Mutating a helical minibinder against V-type ATP synthase subunit F

The target was V-type ATP synthase subunit F from an unclassified Planctomycetota bacterium.

Target sequence: MLKILAIVEPEIARGLRLSGVETRIAHSPTQVKDCLVETLRSKDCGIVIVDKAHVDSFNEGTKRLIEESSVPLVVPLPLNMKWSKDSDKGGDTYVKDMIRHAIGYHIKIK

Starting binder: MEELRRRRRILREEVRRRGSPELLEAFDRESEEDIREYREAIRRGGSPRPLARLIAAIIAFMGIKYGKLIEEEEQ

Backbone model:
């Protein structure tokens, strides 16, 4: 069983919980950093999702710490994208780019 | 792959219960495409860490997107 934890704001947490993601609430980059460091130390989960915008604000030492962690694997995602039924941009494009990266498709002489 | 299907089923039930038939149809179409593409990434021998990041992104974005869309319909 893969345990996924997200350190997110309450609005984002509501949707994540619908798909079985455990959430911890944080309202600022500092709160996210503190919670993330605790989670890295405890190693209670396999994956930790965090808002990429918050991670982009961290100092280099903290960024290196999360990049080097393998358990948990820290996954920064752009969580504040706009969503709609007809959204053909934003999130759907981001996922498709991640798929291409995972299989190395990026280099198809694009 | 089993974990992605399990989480999809959990979310789908919320979309079915709380969302419109049109929203459920959109969810089914998008989630089936995501699962198909993830399966393809596995089949092509994608590396473990990129695959783990991919499954996390799929699960997270489906939950966030459809959680917001359900709430908008309920307003």
């Amino acid at each position: 069983m893969l345990k996924i934890l997200a350190i997110v704001e309450p609005e984002i947490a509501r949707g994540l919980r619908l798909s079985g993601v455990e959430t911890r609430i944080a309202h600022s980059p500092t709160q996210v950093k503190d919670c993330l460091v605790e989670t890295l130390r405890s190693k209670d989960c396999g994956i930790v999702i965090v808002d990429k915008a918050h991670v982009d604000s961290f100092n280099e030492g903290t960024k290196r710490l999360i990049e080097e962690s393998s358990v948990p694997l820290v996954v920064p995602l752009p969580l504040n994208m706009k969503w709609s039924k007809d959204s053909d941009k934003g999130g759907d494009t981001y996922v498709k780019d991640m798929i291409r990266h995972a299989i190395g498709y990026h280099i198809k002489i694009k | 792959m089993e974990e992605l299907r399990r989480r999809r089923r959990i979310l789908r039930e919320e979309v079915r219960r709380r969302g419109s038939p049109e929203l459920l149809e959109a969810f089914d179409r998008e989630s089936e495409e995501d699962i198909r593409e993830y399966r393809e990434a596995i089949r092509r021998g994608g590396s473990p860490r990129p695959l783990a990041r991919l499954i996390a992104a799929i699960i997270a974005f489906m939950g966030i997107k459809y959680g917001k869309l359900i709430e908008e319909e309920e307003q």

Nothing was tested at the bench, and all structures and changes in binding are model predictions.

The first variant, D34N, was predicted to strengthen binding. Asp34, in the binder's second helix, had only grazed target Val95, and the neutral Asn34 held no steady contact. Elsewhere, binder Arg49 gained a hydrogen bond to the backbone of target Glu67, while binder Leu11 lost its packing on target Ser19. Removing a negative charge near a hydrophobic residue may have helped, but the local contacts offered no clear explanation. This variant became the incumbent, the design on which further mutations were made and against which they were judged.

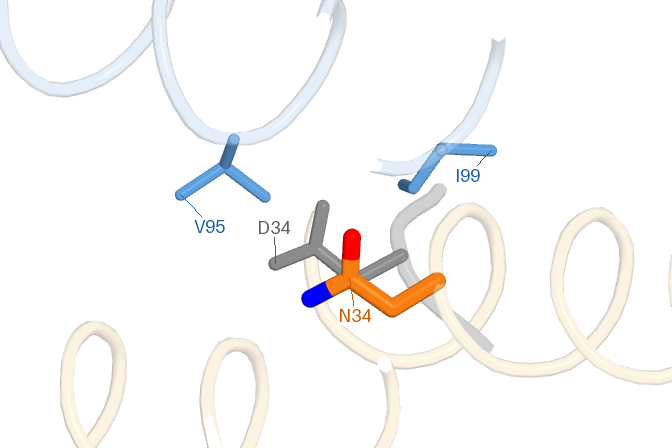
D34N near target Val95 and Ile99, with the old side chain in gray, the new one in orange and target residues in blue. The close-ups each come from a single predicted structure, whose polar contacts are dashed; the discussion ignores those that don't recur across predictions.

R6F was expected to leave affinity about the same. Arg6, in the first helix, had brushed target Met1 and Leu2, and Phe6 found no lasting partner. An aromatic ring at this edge of the interface apparently offered little by itself, and the mutation was set aside.

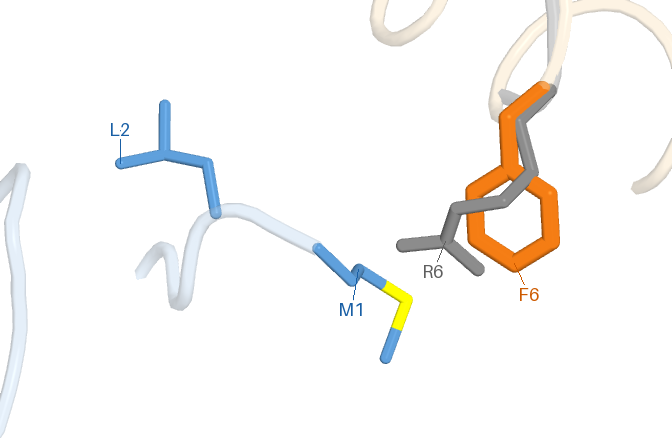
R6F beside target Met1 and Leu2.

A60M was predicted to weaken binding greatly. Ala60, in the third helix, lay in light contact with target Leu16, Ile49 and Leu77. Met60 packed against all of these and reached target Ala6 and Leu79, but binder Arg7 lost its packing on target Ile4, and binder Ala56 on target Ile47. Although methionine suits such hydrophobic surroundings chemically, it was probably too large to let the helix seat properly. Ala60 stayed.

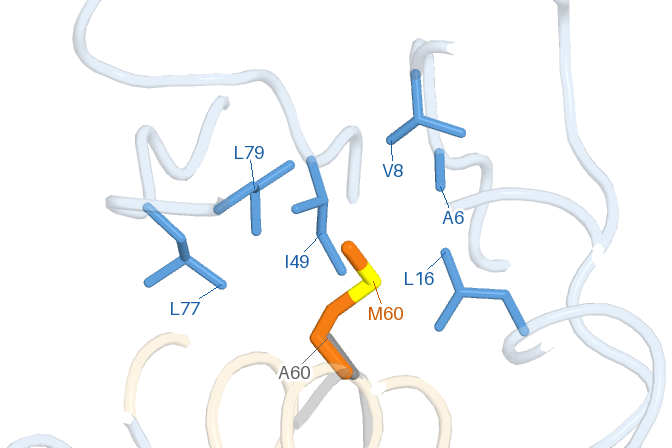
A60M among target Ala6, Leu16, Ile49, Leu77 and Leu79.

With E37Q, predicted affinity was essentially unchanged. Glu37 in the second helix packed on target Ile99, and the similarly sized Gln37 did likewise. The contact seemed not to depend on charge, and the incumbent was retained.

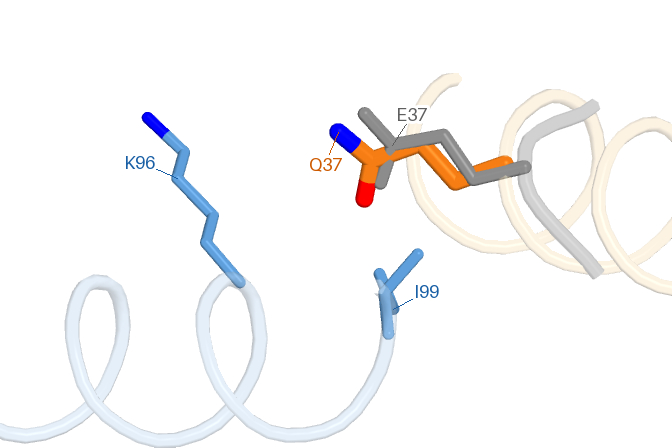
E37Q near target Lys96 and Ile99.

The charge reversal E72R also made little difference to predicted binding. Glu72, near the end of the third helix, had no steady partner, and Arg72 merely skimmed target Trp83. With so little contact gained, a neutral result was unsurprising, and Glu72 remained.

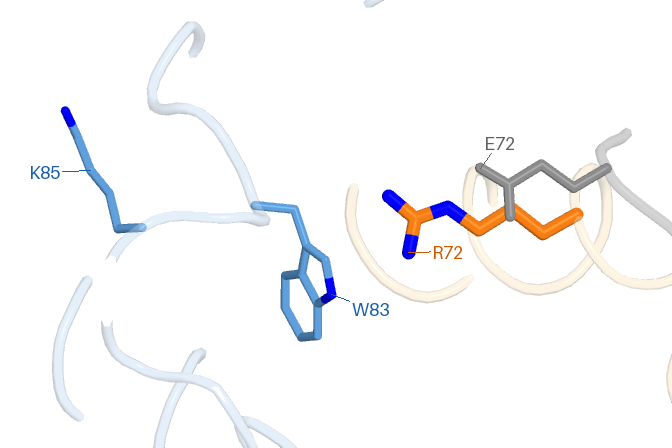
E72R near target Trp83 and Lys85.

The combination of L11Y, A52F and E72K was expected to reduce affinity. In the first helix, Tyr11 kept the leucine's contact with target Leu18 and added target Ser19, from which binder Ile10 withdrew. In the third, Ala52 had lightly touched target Ile47 and Leu73, whereas Phe52 packed on target Leu2 and Ile47. Position 72 lacked a steady partner before and after. The tyrosine may have crowded its neighbor, but no single mutation could be blamed, and none was kept.

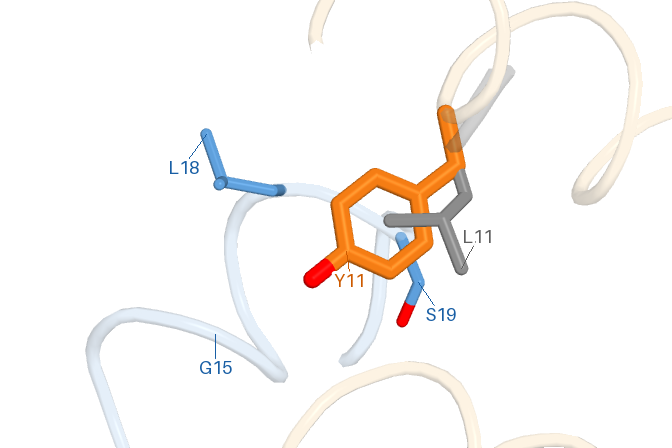
L11Y beside target Gly15, Leu18 and Ser19.

A variant carrying E33D, A52P and I70F was expected to be a much weaker binder. No reliable binding arrangement emerged, so its contacts could not be read. In the incumbent, Glu33 formed a salt bridge with target Lys96, Ala52 lay near target Ile47 and Leu73, and Ile70 grazed target Leu18. Proline lacks the amide hydrogen needed within a helix and may have distorted the third, although the shorter aspartate or the bulkier phenylalanine could also have contributed. The variant was discarded.

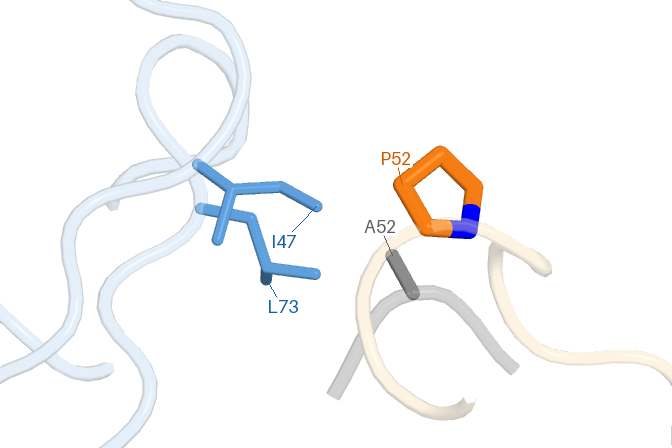
A52P with target Ile47 and Leu73.

F61M was predicted to have little effect on binding. Phe61, in the third helix, packed on target Leu77, Pro78, Met81, Trp83, Tyr94 and Val95. Met61 preserved these contacts except those with Met81 and Tyr94. A flexible hydrophobic side chain could apparently stand in for the ring, but it brought no advantage and Phe61 stayed.

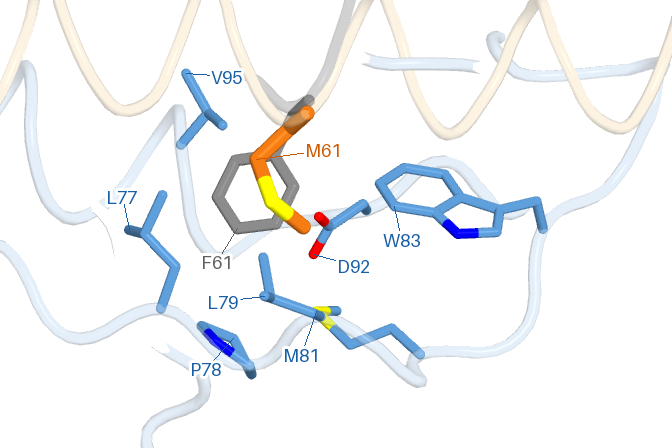
F61M among target Leu77, Pro78, Met81, Trp83 and Val95.

Together, E33P, R44L and R53M were predicted to weaken binding. Pro33 gave up the glutamate's salt bridge with target Lys96, and Leu44, also in the second helix, only brushed target Ile103, on which the arginine had packed. Met53 in the third helix maintained the arginine's packing on target Leu73 and Val75. The lost salt bridge and a proline within a helix were plausible causes, though neither was isolated. The incumbent stood.

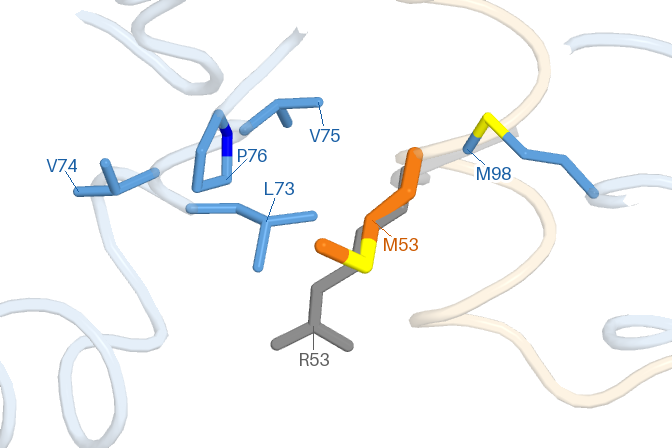
R53M beside target Leu73 and Val75.

R6F, R7H and A52Y in combination were expected to enhance affinity. Phe6 packed on target Met1, which the arginine had only grazed, and binder Glu2 and Glu3 joined it there. Arg7 had packed on target Ile4 and hydrogen-bonded to the backbone of target Leu2, Ser19 and Gly20. The shorter His7 kept only the Ser19 bond and packed on target Val21. Tyr52 reached target Leu2 and Ile47, making firmer contact than the alanine had.

The first helix may thus have fitted more closely against the target's amino terminus, with the tyrosine covering hydrophobic surface nearby. However, R6F alone had been neutral, and Phe52 had made the same contacts as Tyr52 in a variant predicted to bind more weakly, so the credit belonged to the set. All three mutations entered the incumbent.

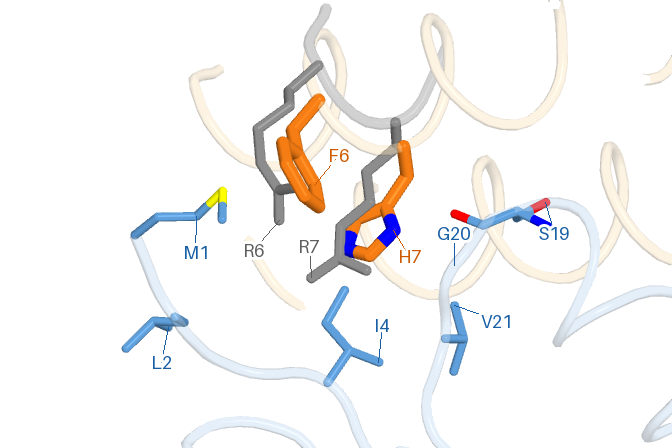
R7H and R6F with target Met1, Leu2, Ile4, Ser19, Gly20 and Val21.

R44E, R49K and L54M left expected affinity about where it was. Glu44 lost the arginine's packing on target Ile103 and His106. In the third helix, Arg49 had hydrogen-bonded to the backbone of target Glu67 and Ser69, while Lys49 bonded to target Ser70 instead, still packing on target Leu73. At position 54, contact moved from target Met98 and Ile99 to Ile99 and Ile103. Gains and losses may have balanced, and the set was not adopted.

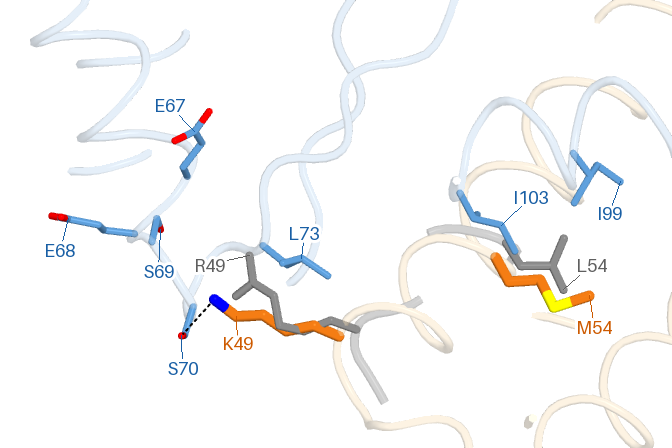
R49K and L54M with target Glu67, Ser69, Ser70, Leu73, Ile99 and Ile103.

On its own, R44E was likewise predicted to bind about as well as the incumbent. This time Glu44 kept the packing on target Ile103 and lost only target His106. Tolerance of a reversed charge suggested that the arginine's positive charge contributed little. Arg44 was left in place.

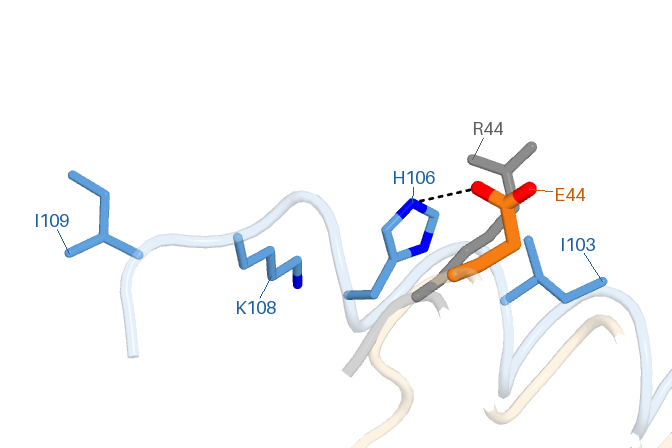
R44E near target Ile103 and His106.

I10V, E30D and A56M were together expected to reduce affinity sharply. Val10 kept the isoleucine's contact with target Ser19 but lost target Gly20, and Asp30, like Glu30, sat near the similarly charged target Asp92. Ala56 in the third helix had packed on target Ile49 and Val75, and Met56 extended to target Ile4 and Ile47 as well. Meanwhile, binder Glu2 and Phe6 came away from target Met1, and binder Glu3 lost its hydrogen bond to the backbone of target Leu2. As at position 60, methionine may have overfilled a tight site, although here it was not tested alone. The variant was rejected.

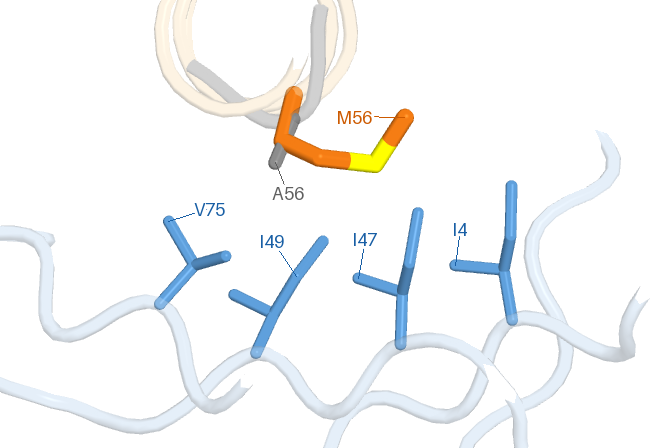
A56M among target Ile4, Ile47, Ile49 and Val75.

Combining I59A, G63D and G67W in the third helix was predicted to weaken binding severely, and the binder could not be placed on the target with confidence. In the incumbent, Ile59 lightly touched target Ile4, Ser19 and Val21, Gly63 lay by target Gly15 and Ser19, and Gly67 by target Leu18. Glycine permits close approach between helices, so a charged aspartate or a large tryptophan may have obstructed this face, while alanine removed hydrophobic bulk. None was carried forward.

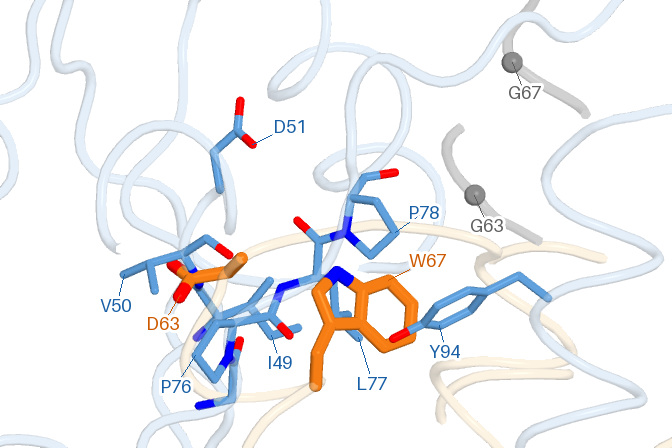
G63D and G67W, with the variant laid onto the earlier design's pose and target Ile49, Asp51, Val75, Leu77 and Tyr94 drawn.

F61N had no appreciable effect on expected affinity. Of the phenylalanine's broad hydrophobic patch, the small, polar Asn61 contacted only target Trp83 and Val95. Binder Ile64 also lost target Leu79, and binder Lys65 lost target Trp83. The contacts did not explain this tolerance, but together with F61M it suggested that the ring was dispensable. With nothing gained, Phe61 was retained.

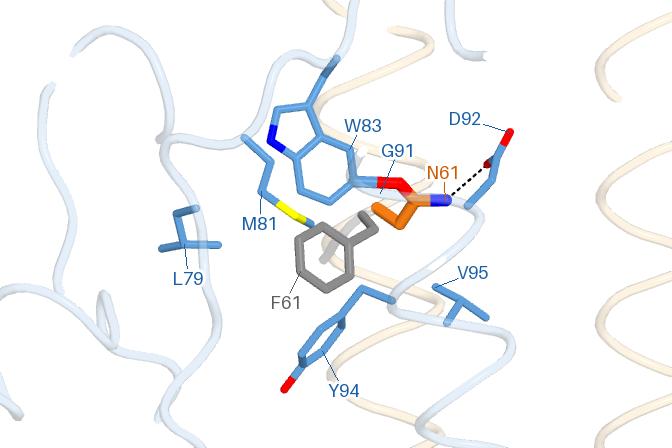
F61N among target Leu79, Met81, Trp83, Tyr94 and Val95.

The variant with R53K, L54M and I59V, all in the third helix, was expected to be a stronger binder. Lys53 kept the arginine's packing on target Val75 but released target Leu73. Met54 again exchanged target Met98 for Ile103 while holding Ile99. Where Ile59 had made only glancing contacts, the backbone of Val59 hydrogen-bonded to target Ser19. Elsewhere, binder Ala57 gained target Ile99, and binder Glu30 no longer sat near target Asp92, probably easing a repulsion.

The slightly smaller residues at 53 and 59 may have let the helix settle more closely. L54M had already appeared in a neutral combination, and no mutation was isolated. The three were carried forward together in the new incumbent.

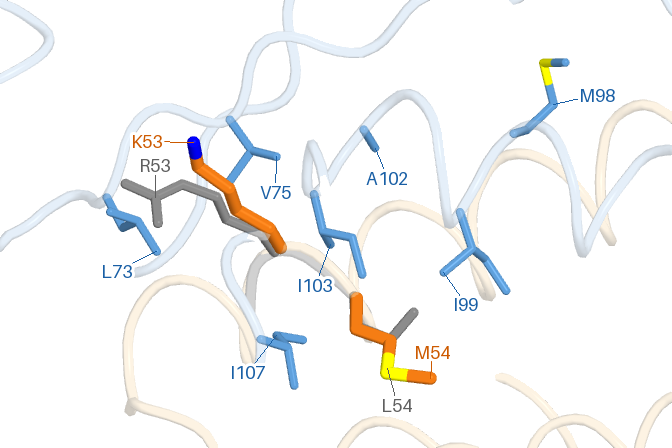
R53K and L54M with target Leu73, Val75, Met98, Ile99 and Ile103.

P50E was predicted neither to strengthen nor to weaken binding noticeably. Pro50, early in the third helix, had grazed target Ile103, and Glu50 packed on it. Binder Arg49, however, lost its hydrogen bond to the backbone of target Ser69. These changes may have offset each other, and Pro50 stayed.

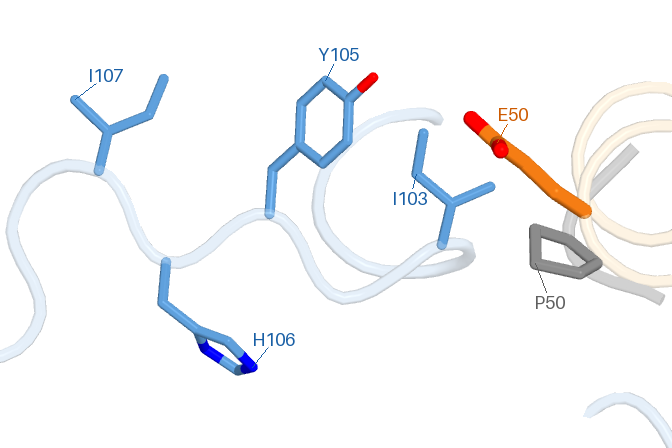
P50E near target Ile103 and His106.

E3M left predicted affinity much the same. Glu3 in the first helix packed on target Met1 and Leu2 and hydrogen-bonded to the backbone of that leucine. Met3 kept the packing and added target Ile4, but its side chain could not replace the bond. The exchange appeared even, and Glu3 was kept.

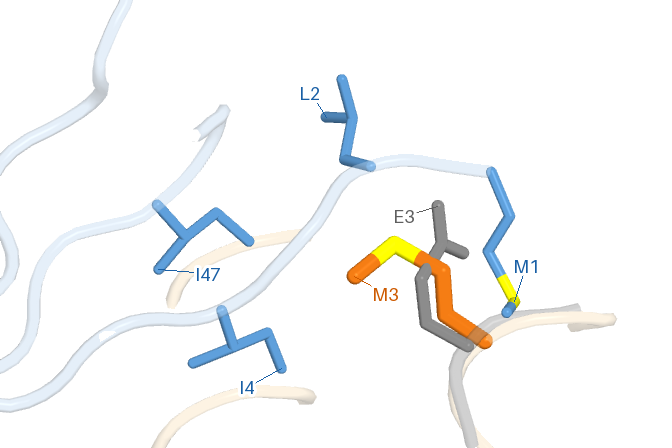
E3M beside target Met1, Leu2 and Ile4.

The best design overall carried D34N, R6F, R7H, A52Y, R53K, L54M and I59V. It was expected to be a far stronger binder than the starting design, and its interface was modelled with confidence.

Final binder: MEELRFHRRILREEVRRRGSPELLEAFDRESEENIREYREAIRRGGSPRPLYKMIAAIVAFMGIKYGKLIEEEEQ

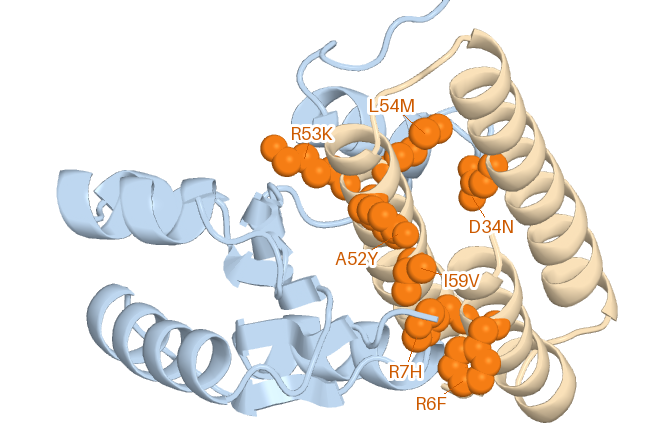
The final complex, with the target in pale blue, the binder in pale orange and side chains that differ from the start as orange spheres.

The predictions favored a third helix lying close against the target's hydrophobic surface. Small side chains suited its center, with binder Ala56 on target Ile49 and Val75, Ala57 on target Ile99 and Ala60 on target Leu16, and glycines at 63 and 67. Larger residues fitted around them: binder Tyr52 on target Leu2 and Ile47, Met54 on target Ile99 and Ile103, and Ile64 on target Ile12 and Leu16. Binder Phe61 packed widely but tolerated replacement, while binder His7 and Val59 hydrogen-bonded to target Ser19.

Complementary charges lined the rim in the final model, pairing binder Glu33 with target Lys96, Lys65 with target Asp88, Lys68 with target Glu11, Glu71 with target Arg14 and Glu72 with target Lys85, although position 72 had earlier been indifferent to charge. The predictions argued most directly against bulk at position 60. On the evidence of combined mutations, they also disfavored bulk at 56, large or charged replacements for the glycines, and proline within a helix. Additional contacts did not by themselves improve predicted affinity, and the target seemed above all to require room for the third helix to seat.